The target is the cyclic di-GMP phosphodiesterase response regulator RpfG, from Bacillota.

Target sequence: MKKHVEIGYRIAYASGEFAHLADIILYHHEWWNGQGYPQGLKEDEIPLLSRIISILDAFDVMTHQQPYKPAKTINEALHELCLKAGTQFDPTLVPIFIKMMTNKSLSFGNLWCKRD

Starting minibinder sequence: SIIALFRILLMAVQLVNARLREFPGSHRERDLRALRRFKRMTRRAKPPAARAYRRAGRPRDADASEREVDRLTQ

All structures and binding effects described here are predicted by computation, and none has been measured.

The first variant combines L9E, E22P and E68K, and computed binding drops sharply. No reliable complex emerges. In the starting design, L9 on the binder's first helix rests against target I11, so glutamate puts a charge on a hydrophobic contact. Proline at 22 may also disturb the end of that helix, while position 68 lies away from the interface.

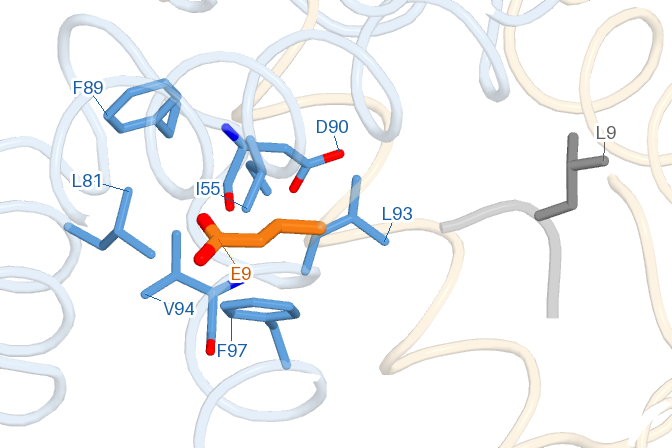
L9E, overlaid on the earlier pose, with target residues including L81, F89 and L93; the old side chain is gray, the new one orange and the target's residues blue. Each close-up shows one of several predicted models, with close polar atoms joined by dashes; the text goes by what most predictions agree on, which may be fewer bonds.

With A12M and D31M, predicted affinity is much lower, and the binder again has no dependable placement. A12 grazes target I52 and L56, and D31, on the second helix, lies against target L48. Methionine may be too long for either space.

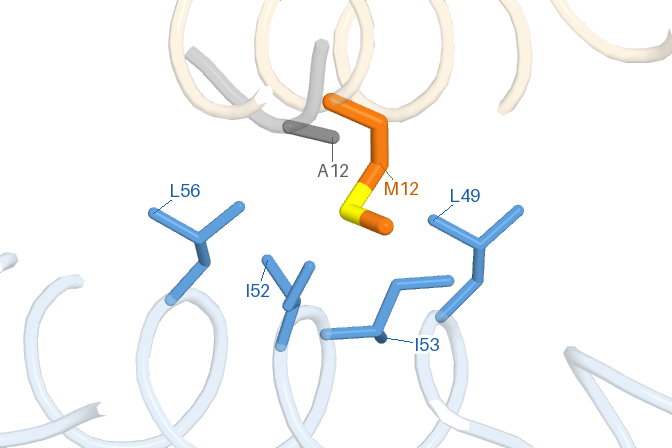
A12M with target L49, I52, I53 and L56.

R7M, L10V and R44I together rank better. Neither R7 nor L10 had a steady partner, but M7 now meets target L111 and W112, and V10 meets target F108. I44 gives up arginine's salt bridge to target E17 and lies against A12, E17 and F18 instead. The binder shifts, and its L5 and I8 find new partners. Added hydrophobic contact plausibly explains the gain, though no single mutation can claim it. This becomes the parent sequence.

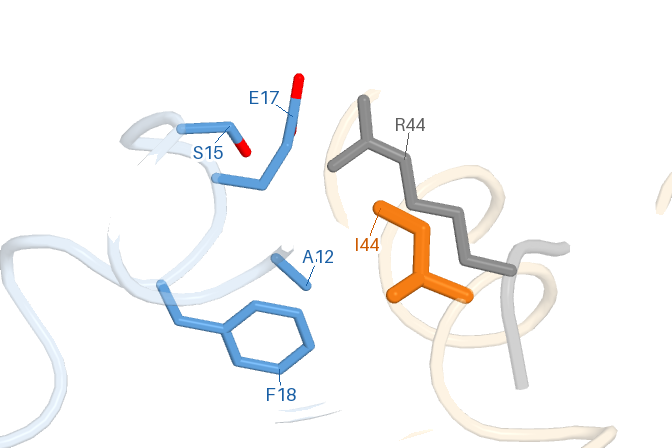
R44I with target A12, S15, E17 and F18.

Adding F23H and E68K raises computed binding again. The loop residue F23 touched target T92 and E68 brushed target S107, whereas neither replacement holds a steady contact. The contacts do not explain this improvement. Both mutations join the parent sequence.

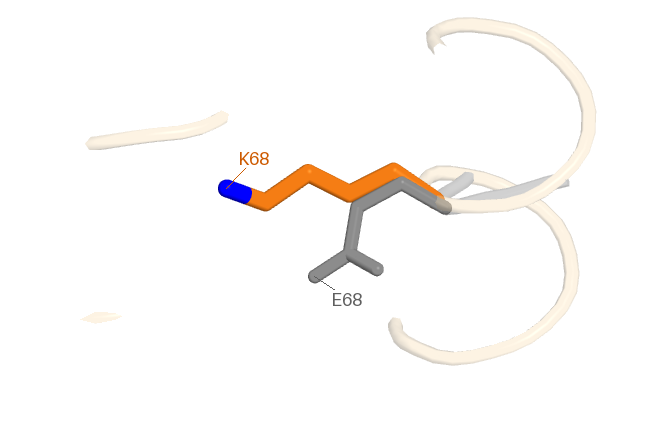
E68K, with the old binder overlaid on the new pose and no target residue near enough to draw.

The pair A4R and A18E ranks worse. R4 reaches from a previously idle position to form a salt bridge with target D60 and touch H64. E18, however, presses a carboxylate against target I96, which alanine only skimmed. That mismatch may outweigh the new salt bridge, and the parent sequence stays.

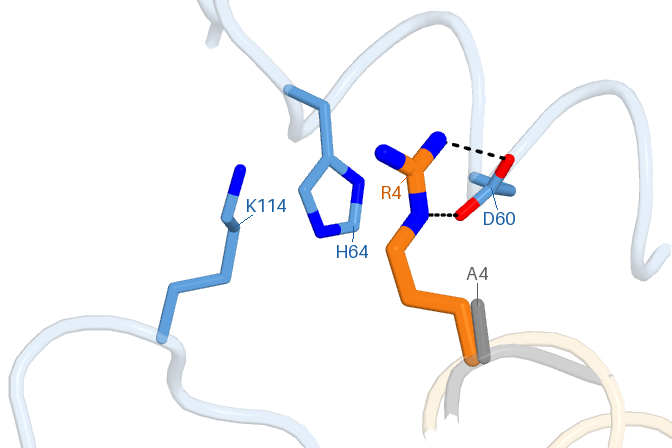
A4R with target D60, H64 and K114, the old binder overlaid on the new pose.

Predicted affinity is lower with L9A, R19K and F38M. All three give up contacts as the binder shifts. A9 no longer reaches target F18, and M38 keeps target L49 but loses L48. K19 retains only target L93, whereas arginine also touched I96, formed a salt bridge with D90 and hydrogen-bonded to T92. Any of these losses could matter.

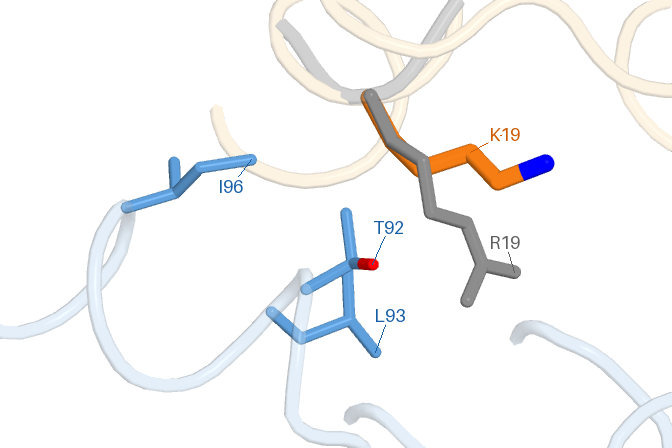
R19K with target T92, L93 and I96, the old binder overlaid on the new pose.

L15V with E22D ranks far worse. L15, on the first helix, sits among target I52, I96, F97 and M100, while valine meets L48, L93 and I96 in a different binding pose. D22 loses glutamate's salt bridge to target K99 and its contact with L106. Each side chain is one carbon shorter, which suggests that reach matters here.

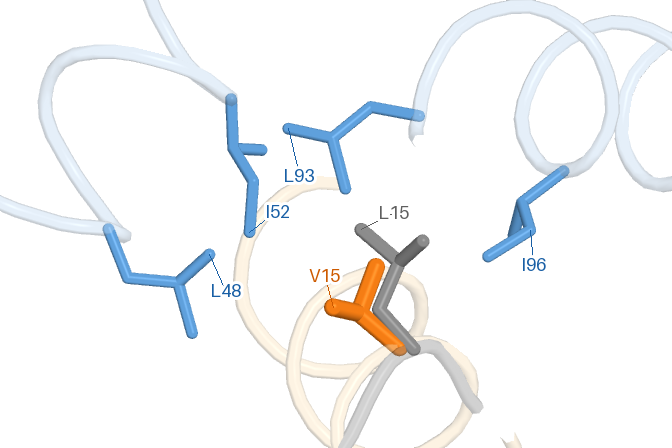
L15V with target L48, I52, L93 and I96, the old binder overlaid on the new pose.

For V16D and D31G, computed binding falls steeply and the complex cannot be modelled with confidence. Both original residues only skirt target L48, with V16 also near I52. Aspartate would bring a charge to that nonpolar surface, and glycine could loosen the second helix.

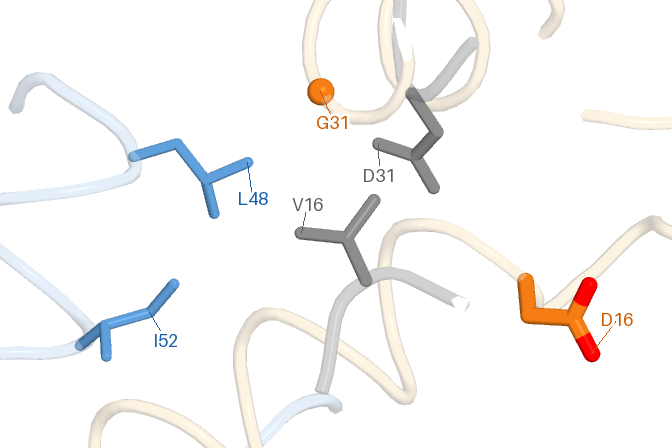
V16D and D31G, overlaid on the earlier pose, with target L48 and I52.

Pairing L15V with I44F makes predicted affinity much lower, with no trustworthy pose. Phenylalanine may be too bulky where I44 fits against target Y9, E17 and F18. Still, valine at 15 has now appeared in two large declines, pointing to a need for leucine's reach into the hydrophobic patch around target F97.

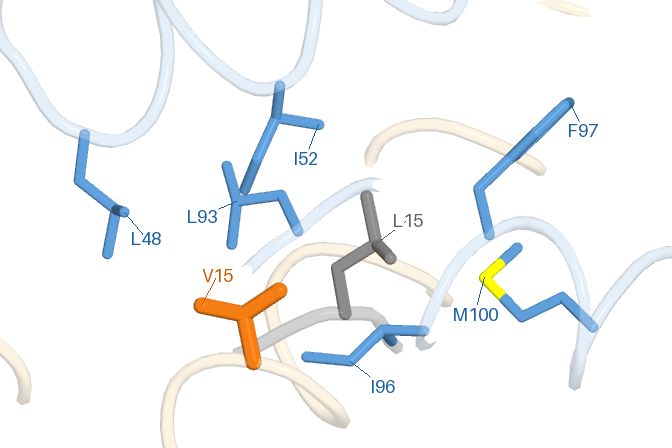
L15V with target L48, I52, L93, I96, F97 and M100.

A variant carrying R19L, E22D and D63E ranks worse. In a shifted pose, L19 lies against target L48, L93 and I96 but cannot make arginine's polar bonds to D90 and T92. D22 again misses target K99, and position 63 touches nothing steadily before or after. The hydrophobic contact seems not to repay the lost polar ones.

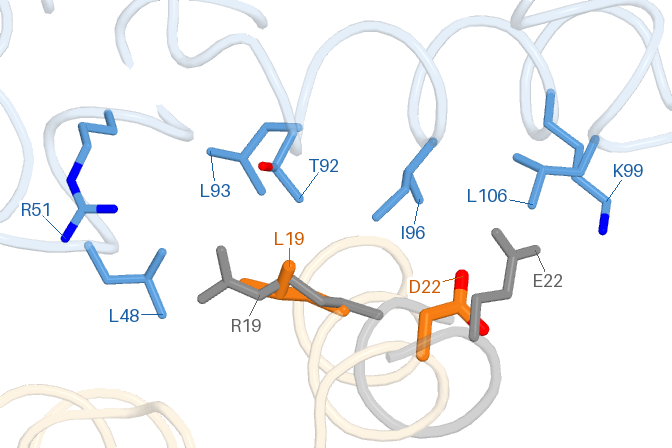
R19L and E22D with target residues including L48, T92, L93, I96 and K99.

Computed binding goes down with A18G and M41F. Glycine stays at the edge of target I96, as alanine did, but is less favorable in a helix. On the second helix, F41 keeps target F18 and loses E17, and the binder's I44 parts from F18. The rigid ring may fit less well than flexible methionine.

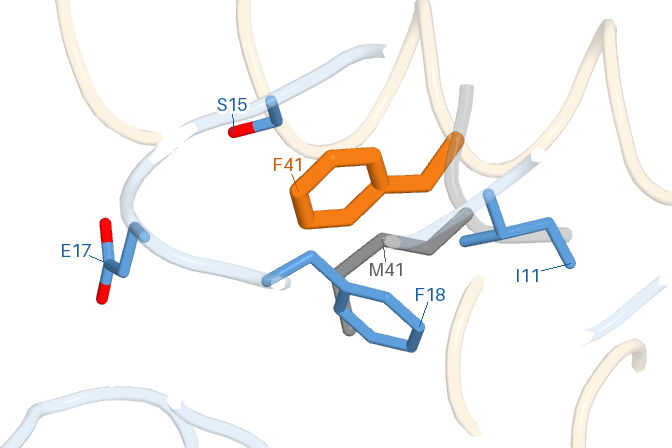
M41F with target I11, S15, E17 and F18.

A18S and H27Y leave predicted affinity essentially unchanged. Serine, like alanine, just grazes target I96, and the loop tyrosine drops histidine's marginal contact with target D44. As the binder shifts, L5 and I8 lose contacts while I3 and M11 gain others, perhaps an even exchange. The parent sequence is kept.

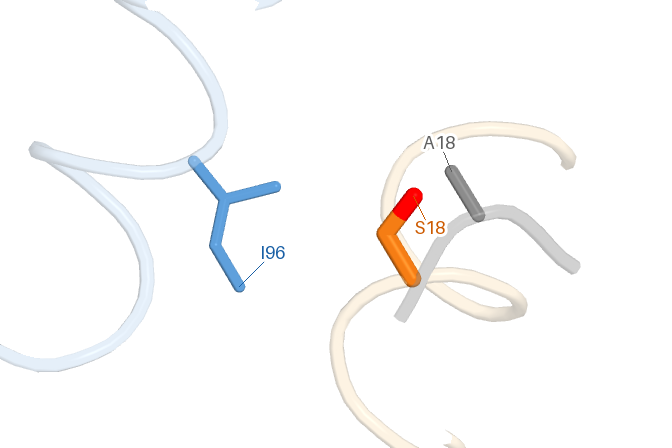
A18S with target I96.

L9N plus E22R ranks far worse, and no convincing complex forms. Asparagine puts a polar group where L9 met target F18. Arginine reverses the charge facing target K99, which would turn an attraction into a repulsion.

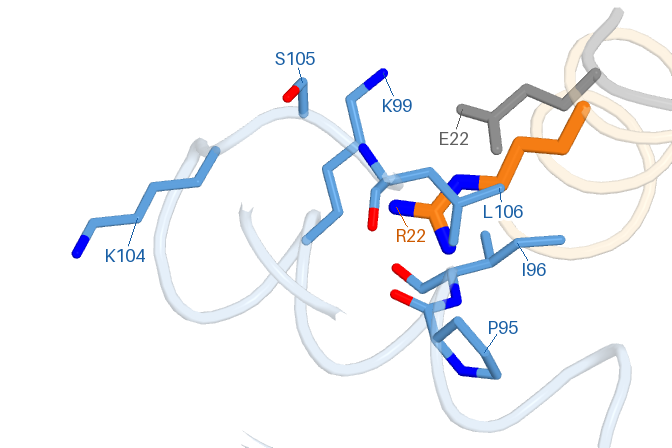
E22R, overlaid on the earlier pose, with target residues including I96, K99 and L106.

With I2E and F38K, computed binding goes down a long way and the binder's position becomes uncertain. I2 has only a glancing contact with target Y9, but F38 lies against target L48 and L49. A lysine charge on those leucines is the likelier cause.

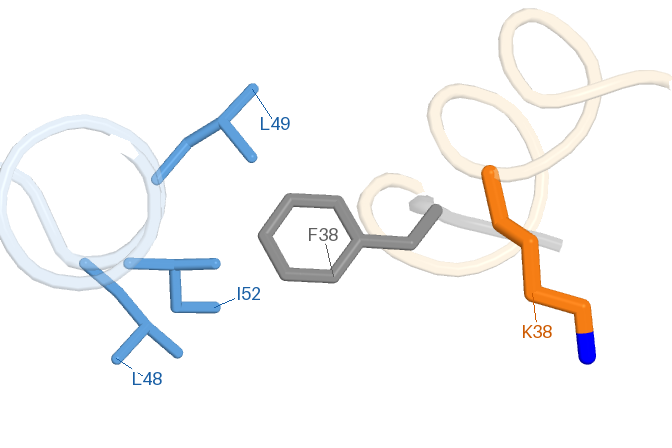
F38K, overlaid on the earlier pose, with target L48, L49 and I52.

Predicted affinity is far lower for R19K, E22T and R37W. R37 touched target E17 and hydrogen-bonded to its backbone; in the shifted pose, tryptophan also bonds to E17 and extends to H20 and I24. Meanwhile K19 keeps only target I96, and T22 loses K99 and L106. Those losses on the first helix could mask any benefit from the ring.

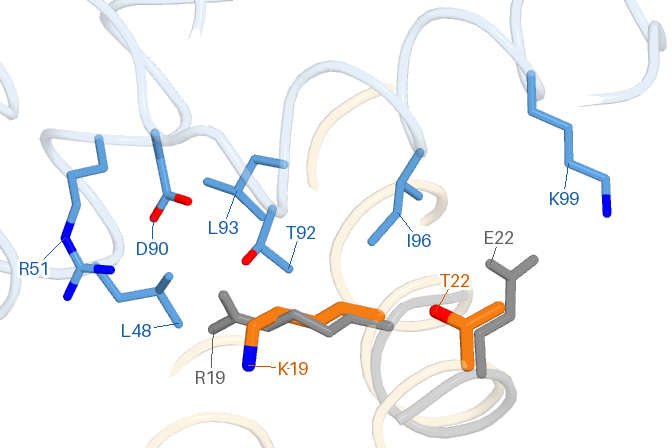
R19K and E22T with target residues including D90, T92, I96 and K99.

The combination of A18P and A34G ranks far worse and yields no reliable pose. These alanines make only light contact, with target I96 and L48 respectively. The likely damage is to the binder's own fold, since proline interrupts a helix and glycine destabilizes one.

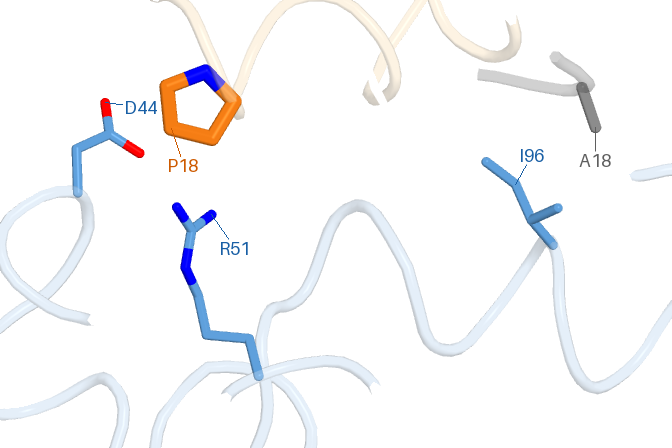
A18P, overlaid on the earlier pose, with target D44, R51 and I96.

When A4R comes with R37F, computed binding goes up. R4 again forms its salt bridge to target D60 and touches H64. F37 gives up the backbone hydrogen bond but spreads across target E17, H20, I24 and L49, a partly nonpolar surface suited to an aromatic ring. The binder shifts, bringing its I8 to target D60 and its M11 to target F59. This is the new parent sequence, and it suggests that A18E was the liability when A4R first appeared.

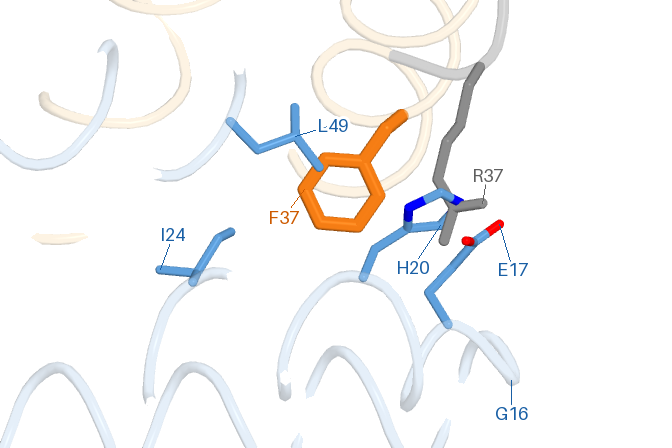
R37F with target G16, E17, H20, I24 and L49.

E22I and R40H give much lower predicted affinity. I22 touches target I96 in place of K99 and L106. On the second helix, H40 keeps target S15 but loses arginine's hold on E17. Two salt bridges disappear together, which probably accounts for the decline.

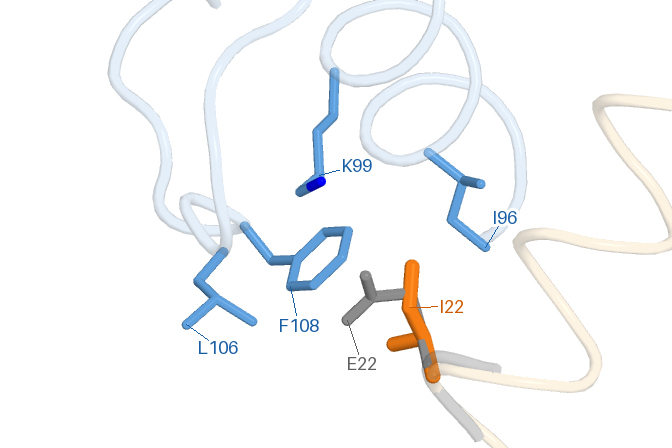
E22I with target I96, K99, L106 and F108.

Restoring two original arginines through F37R and I44R ranks far worse. R37 touches only target H20. R44 hardly reaches target S15, E17 and F18, where isoleucine sat against I11 and S15. The binder shifts and its R4 loses target H64. This supports hydrophobic side chains on this face of the second helix, without separating the two positions.

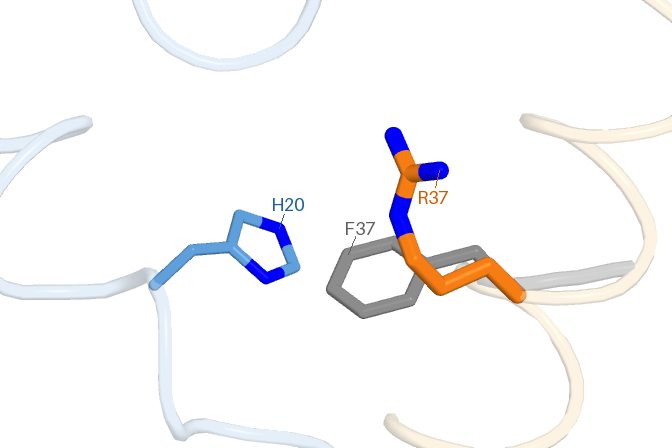
F37R with target H20, the old binder overlaid on the new pose.

The best design carries A4R, R7M, L10V, F23H, R37F, R44I and E68K. It ranks far better than the start, and its interface is predicted with confidence.

Final sequence: SIIRLFMILVMAVQLVNARLREHPGSHRERDLRALRFFKRMTRIAKPPAARAYRRAGRPRDADASERKVDRLTQ

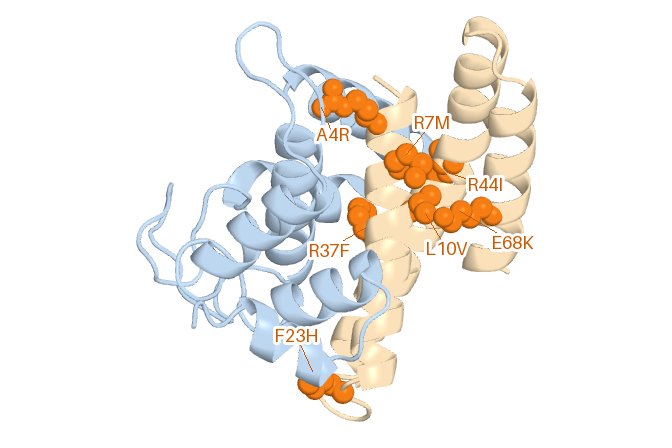
The final complex, with the target pale blue, the binder pale orange and side chains that differ from the start as orange spheres.

The predictions favor a binder that covers this target's hydrophobic surface with two intact helices. On the first, M11 and L15 share the patch formed by target I52, L56, F59, I96, F97 and M100, with leucine apparently preferred to valine at 15. On the second, F37 and F38 cover target H20, I24, L49, I52 and I53, while M41 and I44 meet I11, A12 and S15. Around these, long charged side chains are favored: binder R4 for target D60, E22 for K99 and R40 for E17. Arginine is also worth keeping at 19, beside target I96, as is a small residue at 18.

Most mutations came in groups, so the cautions are inferences. The predictions argue against shortening or replacing E22, putting polar or charged groups at 9, 16 or 38, placing phenylalanine at 41 or 44, and introducing proline or glycine into the binding helices.